# Designing a nanobody against an actinomycete acylphosphatase

The target is acylphosphatase from Actinomycetes.

Target sequence: MDDVIRRRALVHGSVQGVGFRFSTEGEADRLEVGGFVRNLRDGTVEVEVEGRPDRVALLLEWLREGPRGARVDRVDVSEVEPVGESAFETRH

Starting nanobody, numbered sequentially along the chain: QVQLVESGGGMVQPGGSLRLSCAASGFTSSNSDASWVRRAPGKGPEWVSTIDPSGDDIDYADSVKGRFTISRDNAKNTLYLQMNSLKPEDTALYYCAKYVSERGGRGFYWGQGTQVTVSS

Predicted starting complex, target first:
């Protein structure tokens, strides 16, 4: 009933310099999920998202589209252990 | 109450400069990222720039890199955007925004915006 899952997503494409981190915070806030977003040096965006399975699924689906100006080519998703994170933050 | 108040907008010719300010009040901590977002006529919001609490991690939209400079003065609780080499496509309502995640409460806070108009 109180299931919590955590997923790690690597977002590939033209995804940096387009406000991906800022927009992901907005979506995470709307969906009430925890986790983080950060830019990686190889040009990808890394997202970990934790929460209700239905809300996590909606965030992951949004990542395939991304913000206006992004071109998302692929999202690689893997399972990770929940850590009890209720906040969502940008990491640097 | 958390308040964000933008100022410094106006009309300017292409190639001109403006400096926007965002005064924040009601915050008990200056430990949040702060952002500028703009909304052009007939379009949705477009992220412009973000600066972290220390001022060391700064990011810009590709469309403004080299022309805009974000900065903050934590002692004055104020965020700035220096806009140089302005273009007609920079015409928009500019907002400051702050994401807060504290004590089980979280959300984005936005100001009312300040209008920037670039035309000849």
């Amino acid at each position: 009933m109180d299931d919590v899952i955590r997923r790690r997503a690597l977002v590939h494409g033209s995804v940096q310099g387009v406000g991906f981190r800022f927009s992901t915070e907005g979506e995470a806030d709307r969906l009430e999920v925890g986790g983080f977003v950060r830019n990686l040096r190889d040009g990808t965006v890394e997202v970990e998202v934790e929460g209700r399975p239905d809300r996590v699924a909606l965030l992951l689906e949004w990542l395939r589209e991304g913000p206006r100006g992004a071109r998302v080519d692929r999202v690689d998703v893997s399972e990770v252990e929940p850590v009890g994170e209720s906040a969502f933050e940008t990491r640097h | 109450q958390v308040q964000l108040v933008e100022s410094g907008g106006g009309m300017v010719q292409p190639g001109g400069s403006l400096r926007l300010s965002c005064a924040a009040s009601g915050f008990t901590s200056s430990n949040s990222d702060a952002s500028w977002v703009r909304r052009a006529p007939g379009k949705g919001p477009e992220w412009v720039s973000t600066i972290d609490p220390s001022g060391d991690d700064i990011d810009y939209a590709d469309s403004v890199k080299g022309r805009f400079t974000i900065s903050r003065d934590n002692a004055k609780n104020t965020l700035y955007l220096q806009m140089n080499s302005l273009k007609p496509e920079d015409t928009a309502l500019y907002y400051c925004a702050k994401y807060v995640s504290e004590r089980g409460g979280r959300g984005f806070y936005w100001g009312q915006g300040t209008q920037v108009t670039v035309s000849s």

All structures and binding effects described here are computed predictions, not laboratory measurements.

## The target's C terminus and acidic helix

Round 1 makes D33S in CDR1, where binder D33 hydrogen-bonds to target H92 and lies near the like-charged target E25. Is this substitution worth keeping?

Prediction: Not especially; modelled binding barely changes, and the starting design remains the parent, the best design so far. S33 has no stable contact, so the lost bond may offset any relief from repulsion.

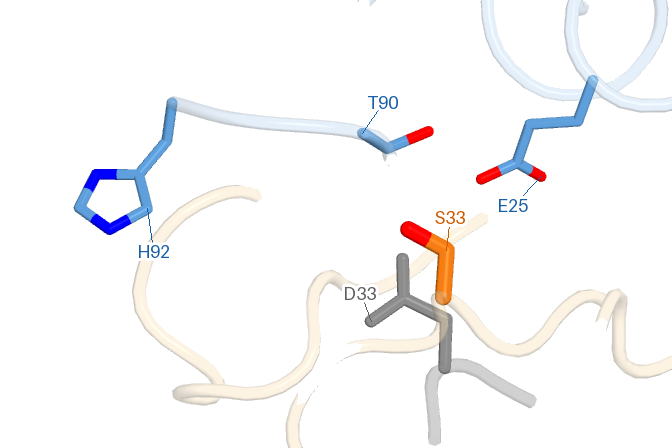
D33S with target E25, T90 and H92, showing the old side chain in gray, the new one in orange and target residues in blue. In every panel, a dashed line is a polar contact in that particular model; a bond that most other predictions lack is treated as absent in the text.

Round 2 makes Y99H in CDR3. Binder Y99 rests against target E25, D29 and F88 and hydrogen-bonds to the F88 backbone. How should binding compare with the parent's?

Prediction: It is expected to improve greatly, and this design becomes the parent. H99 gives up F88 but stays against E25 and D29 and hydrogen-bonds to D29, while binder R106 gains packing on D29. A compact ring that donates a hydrogen bond seems to suit these acidic helix residues.

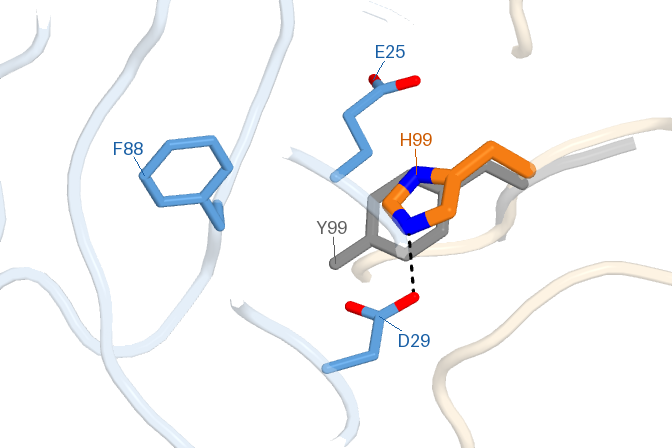
Y99H with target E25, D29 and F88.

Round 3 makes D52N+H99K. Binder D52, in CDR2, lies against target H92, while H99 engages target E25 and D29. Is the binder likely to get stickier?

Prediction: No, it is modelled as far less sticky, and the parent stays. N52 only grazes H92. K99 trades its helix contacts for a hydrogen bond to the target F88 backbone, although the binder G107 backbone gains one to D29. Losing the histidine contacts may be the cost, but the substitutions cannot be judged separately.

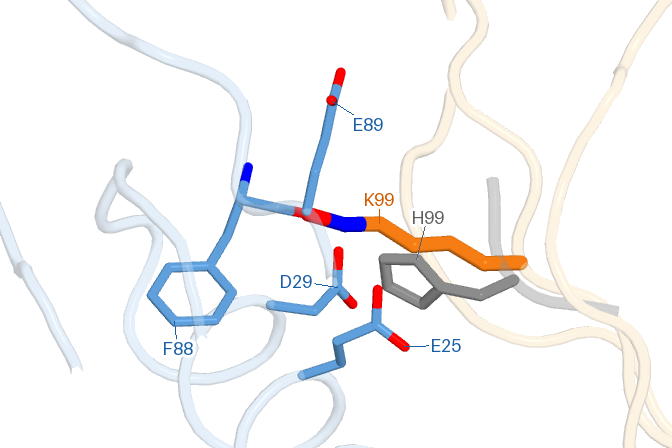
H99K with target E25, D29, F88 and E89.

Round 4 makes R103P at a CDR3 position with no lasting target contact. Would proline be worth adopting?

Prediction: Not especially; computed binding is about the same, so the parent stands. P103 also stays clear of the target, which probably explains the tolerance. Binder S101 gains a hydrogen bond to target E89 without evident benefit.

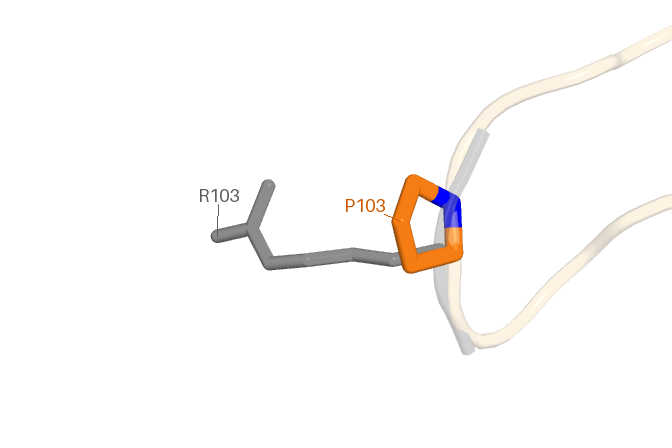
R103P, with no target residue near enough to draw.

Round 5 makes D52Y, replacing the binder aspartate that leans on target H92. What is the expected effect?

Prediction: Binding is likely comparable, and the parent is retained. Y52 spreads across target R21, T90 and H92, while binder D33 loses its hydrogen bond to H92. The gains and losses may cancel.

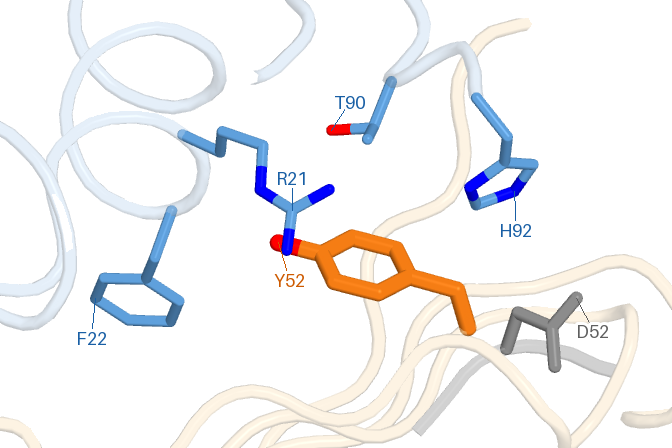
D52Y with target R21, F22, T90 and H92.

## CDR3 between the target's helix and strand

Round 6 makes H99S, removing the binder ring that packs against target E25 and D29 and bonds to D29. Will the binder be stickier?

Prediction: No, it is expected to be much less sticky, so H99 stays. S99 merely brushes E25, and binder R106 loses its packing on D29. Serine is probably too short to fill the site.

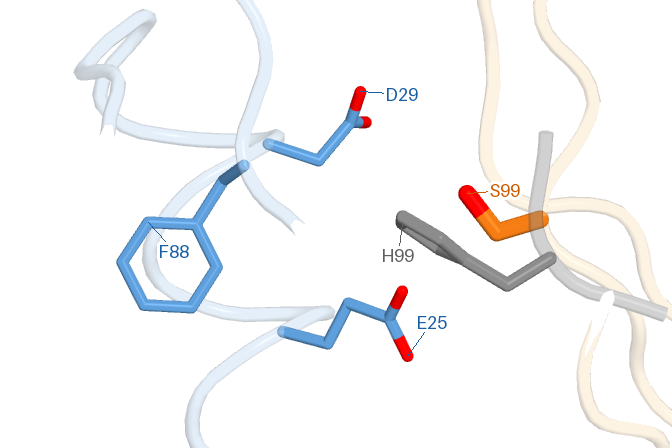
H99S with target E25, D29 and F88.

Round 7 makes S101M+R106F. Binder S101 touches target A87. Binder R106 packs and forms a salt bridge with target D29, and hydrogen-bonds to the backbone of target V33 and S86. Is the pair worth keeping?

Prediction: No, modelled binding declines sharply, and both are dropped. M101 scarcely reaches A87, and F106 rests on A87 with none of arginine's polar bonds. Their loss is a plausible cause, though M101 may contribute.

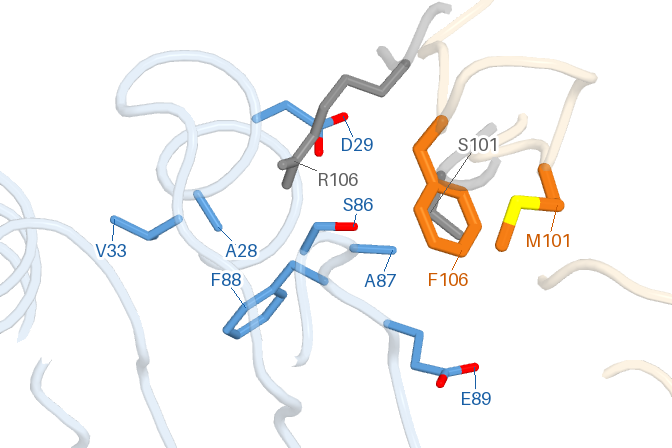
S101M+R106F with target A28, D29, V33, S86, A87, F88 and E89.

Round 8 makes H99N, putting an amide in place of the binder ring on target E25 and D29. How should this compare with the parent?

Prediction: Binding is expected to be greatly impaired, and the parent stays. N99 packs against E25 and hydrogen-bonds to it and to the target F88 backbone, but leaves D29. Bonds to other partners apparently cannot replace a ring engaging D29.

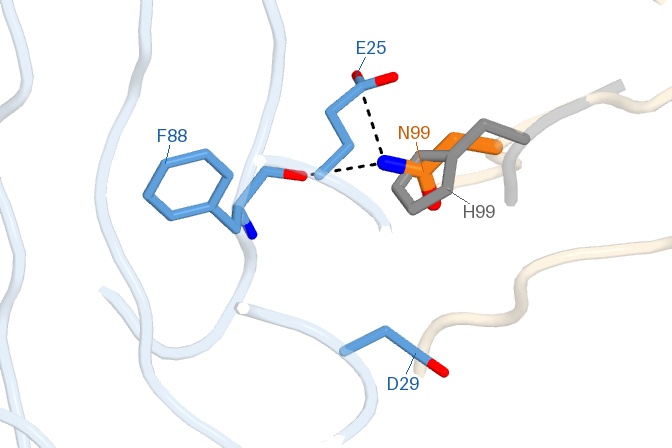
H99N with target E25, D29 and F88.

Round 9 makes A97F at the base of CDR3, where binder A97 lightly touches target F22. Does this make the binder stickier?

Prediction: No, it is computed to be far less sticky, so A97 remains. F97 packs against F22, but binder framework residue W110 loses its own contact there. The larger side chain may crowd a site that already fits F22.

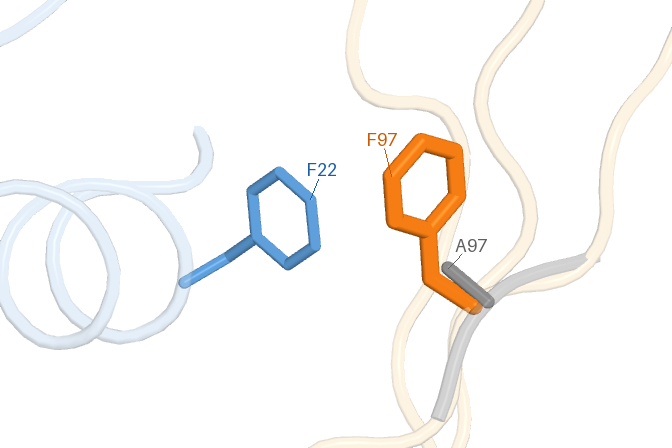
A97F with target F22.

Round 10 makes G107Y at a CDR3 glycine that just brushes target D29. Is it worth adopting?

Prediction: No, predicted binding falls steeply, and glycine stays. Y107 finds no stable partner. Binder H99 loses its packing and bond with D29, and binder R106 loses its bond to the target S86 backbone while gaining contact with target F88. Glycine may permit the loop shape that positions both residues.

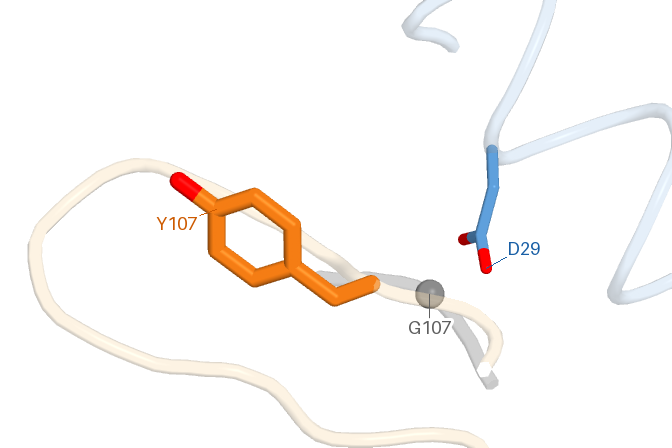
G107Y with target D29.

Round 11 makes S101I, enlarging the binder serine that sits against target A87. What binding outcome should we expect?

Prediction: Modelled binding is impaired, and the parent is kept. I101 only skims target A87 and F88, and binder K43 ends up near the likewise positive target R68. The branched side chain may shift how the nanobody sits.

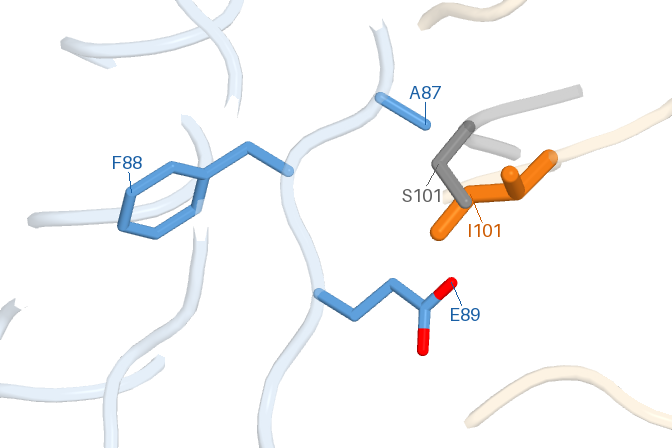
S101I with target A87, F88 and E89.

## CDR2 and the helix face around target F22

Round 12 makes G55S+F108H. Binder G55, in CDR2, has no stable contact, while F108, in CDR3, covers target F22, E25 and G26. Is the binder likely to be stickier?

Prediction: Yes, it is modelled as stickier, and both substitutions enter the parent. S55 remains unengaged. H108 loses G26, keeps F22 and E25, and adds a hydrogen bond to E25. A polar ring plausibly suits this part aromatic, part acidic patch, but neither change is tested alone.

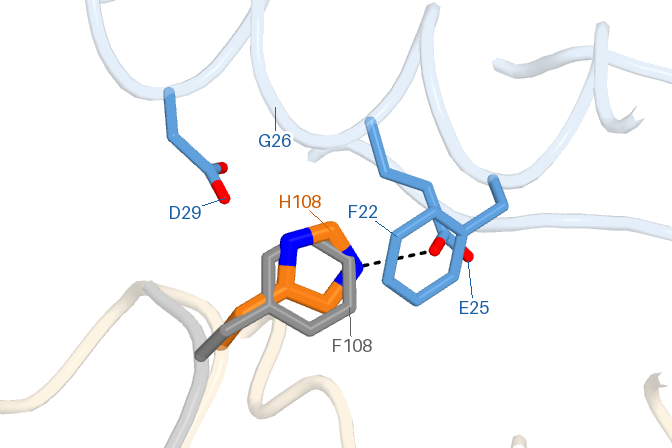
F108H with target F22, E25, G26 and D29.

Round 13 makes S35V+D57Y. Binder S35, in CDR1, touches target F22. Binder D57, in CDR2, forms a salt bridge with target R21 and both packs and hydrogen-bonds with target H92. Should the pair be kept?

Prediction: No, computed binding declines greatly. V35 still touches F22, but Y57 retains only the packing on H92. Elsewhere, binder D52 leaves H92, binder D33 is no longer near target E25, and binder D62 gains a backbone-to-backbone hydrogen bond with target G17. The lost salt bridge may matter, though valine could share the blame.

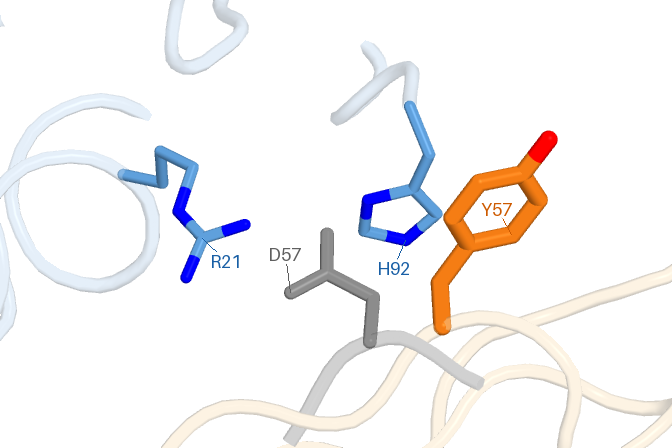
D57Y with target R21 and H92.

Round 14 makes H99F, offering a nonpolar ring where binder H99 contacts target E25 and bonds to target D29. How should it fare against the parent?

Prediction: Binding is expected to weaken, so H99 remains. F99 packs against target E25, D29 and F88 without the hydrogen bond. Binder S101 gains packing on target A87 and F88 and a bond to the F88 backbone. These contacts seem to compensate only partly.

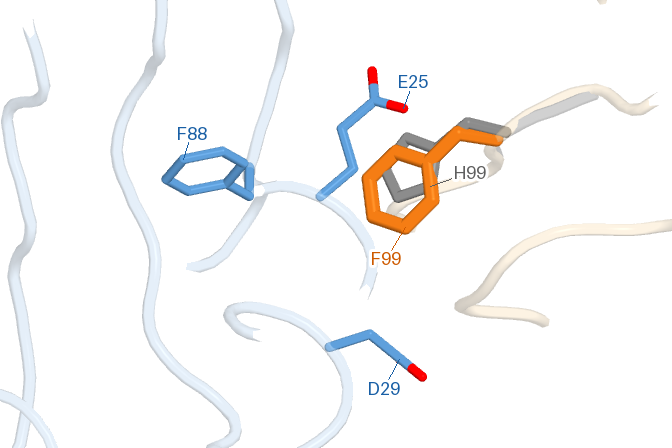
H99F with target E25, D29 and F88.

Round 15 makes D52L at the CDR2 aspartate resting on target H92. Will leucine make the binder stickier?

Prediction: Yes, it is expected to be stickier, and this becomes the parent. L52 settles against target T90, the backbones of binder D62 and target G17 form a hydrogen bond, and binder D33 loses its bond to H92. Leucine may fit well beside the threonine methyl group. However, tyrosine also removes the charge and reaches T90 without benefit in an earlier parent, so the contacts do not fully explain the gain.

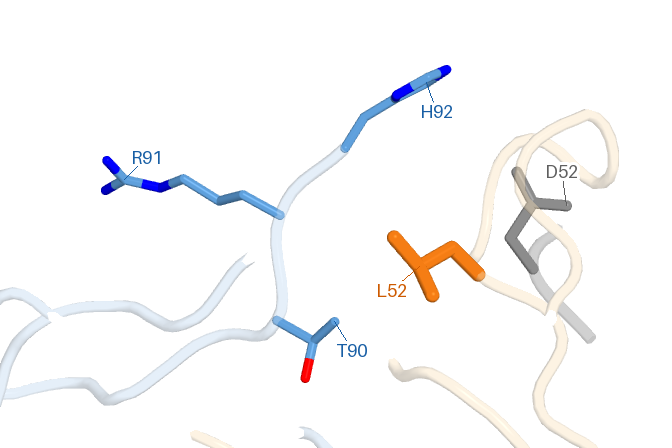
D52L with target T90, R91 and H92.

## Along the CDR3 loop

Round 16 makes V100S at a binder position without a steady partner on the target. Is it worth keeping?

Prediction: Not especially; modelled binding hardly moves, and the parent stands. S100 is also unengaged, which probably explains the tolerance. Binder S101 gains a hydrogen bond to the target F88 backbone to little effect.

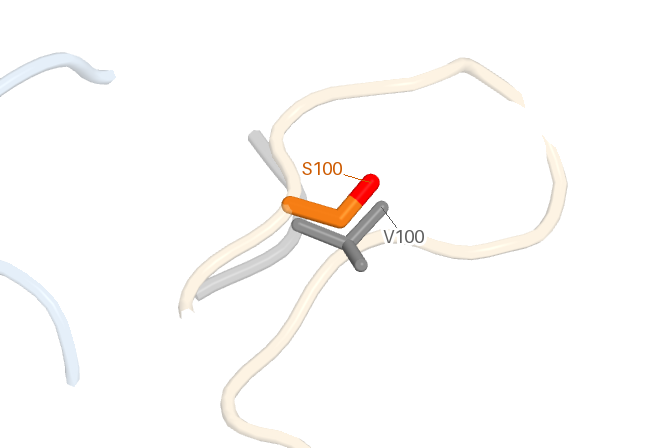
V100S, with no target residue near enough to draw.

Round 17 makes H99Y+H108L. Binder H99 and H108 lie against the target helix, hydrogen-bonding to its D29 and E25 respectively. What is the expected result?

Prediction: Computed binding is severely impaired, and both histidines stay. The binder cannot be placed reliably on the target, so there are no new contacts to interpret. Disrupting both bonds is a possible cause.

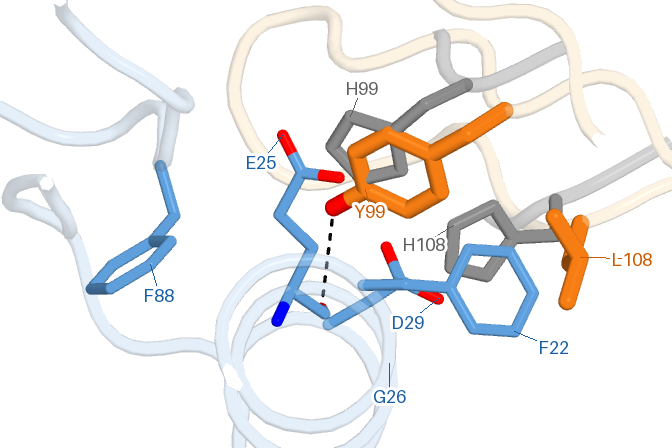
H99Y+H108L with target F22, E25, G26, D29 and F88.

Round 18 makes R106M. Binder R106 packs and pairs its charge with target D29, and hydrogen-bonds to the backbone of target A28, V33 and S86. Does methionine make the binder stickier?

Prediction: No, it is modelled as less sticky, and R106 is retained. M106 holds no stable contact. A long, flexible side chain apparently needs arginine's charged, hydrogen-bonding tip to anchor here.

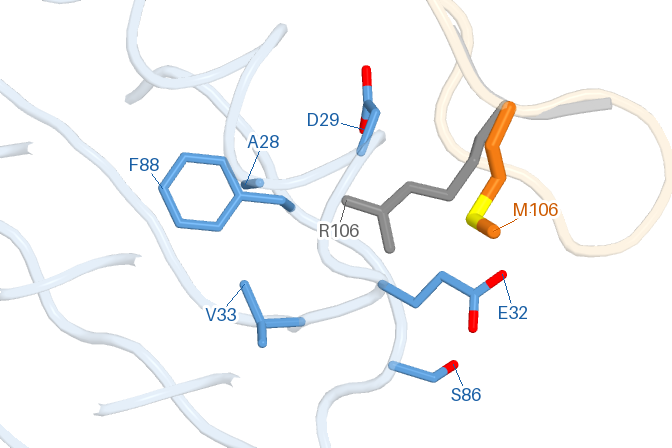
R106M with target A28, D29, E32, V33, S86 and F88.

## The whole interface

The best design carries D52L+G55S+Y99H+F108H. It is predicted to bind far better than the start, with a confidently modelled interface.

Final sequence: QVQLVESGGGMVQPGGSLRLSCAASGFTSSNSDASWVRRAPGKGPEWVSTILPSSDDIDYADSVKGRFTISRDNAKNTLYLQMNSLKPEDTALYYCAKHVSERGGRGHYWGQGTQVTVSS

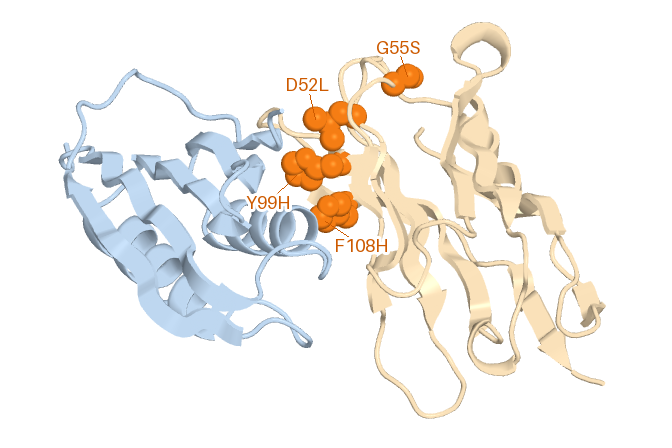
The final complex, with the target in pale blue, the binder in pale orange and side chains that differ from the start as orange spheres.

The predictions favor a CDR3 that both packs and hydrogen-bonds against the target's acidic helix: histidine at binder 99 for target D29, and arginine at 106 for D29 and the nearby backbone. Histidine at 108, bonding to target E25, is favored in combination with G55S.

In CDR2, they favor leucine at 52 against target T90 and support keeping D57, which joins binder D59 in salt bridges to target R21. Target F22 is enclosed by binder S35, V37, W47, A97, H108 and W110, although the framework residues among these are untested.

The predictions disfavor bulky rings at binder 97 and 107, isoleucine at 101, and trading the polar bonds at 99 or 106 for nonpolar side chains. The substitutions tried at 33, 100 and 103 make little predicted difference.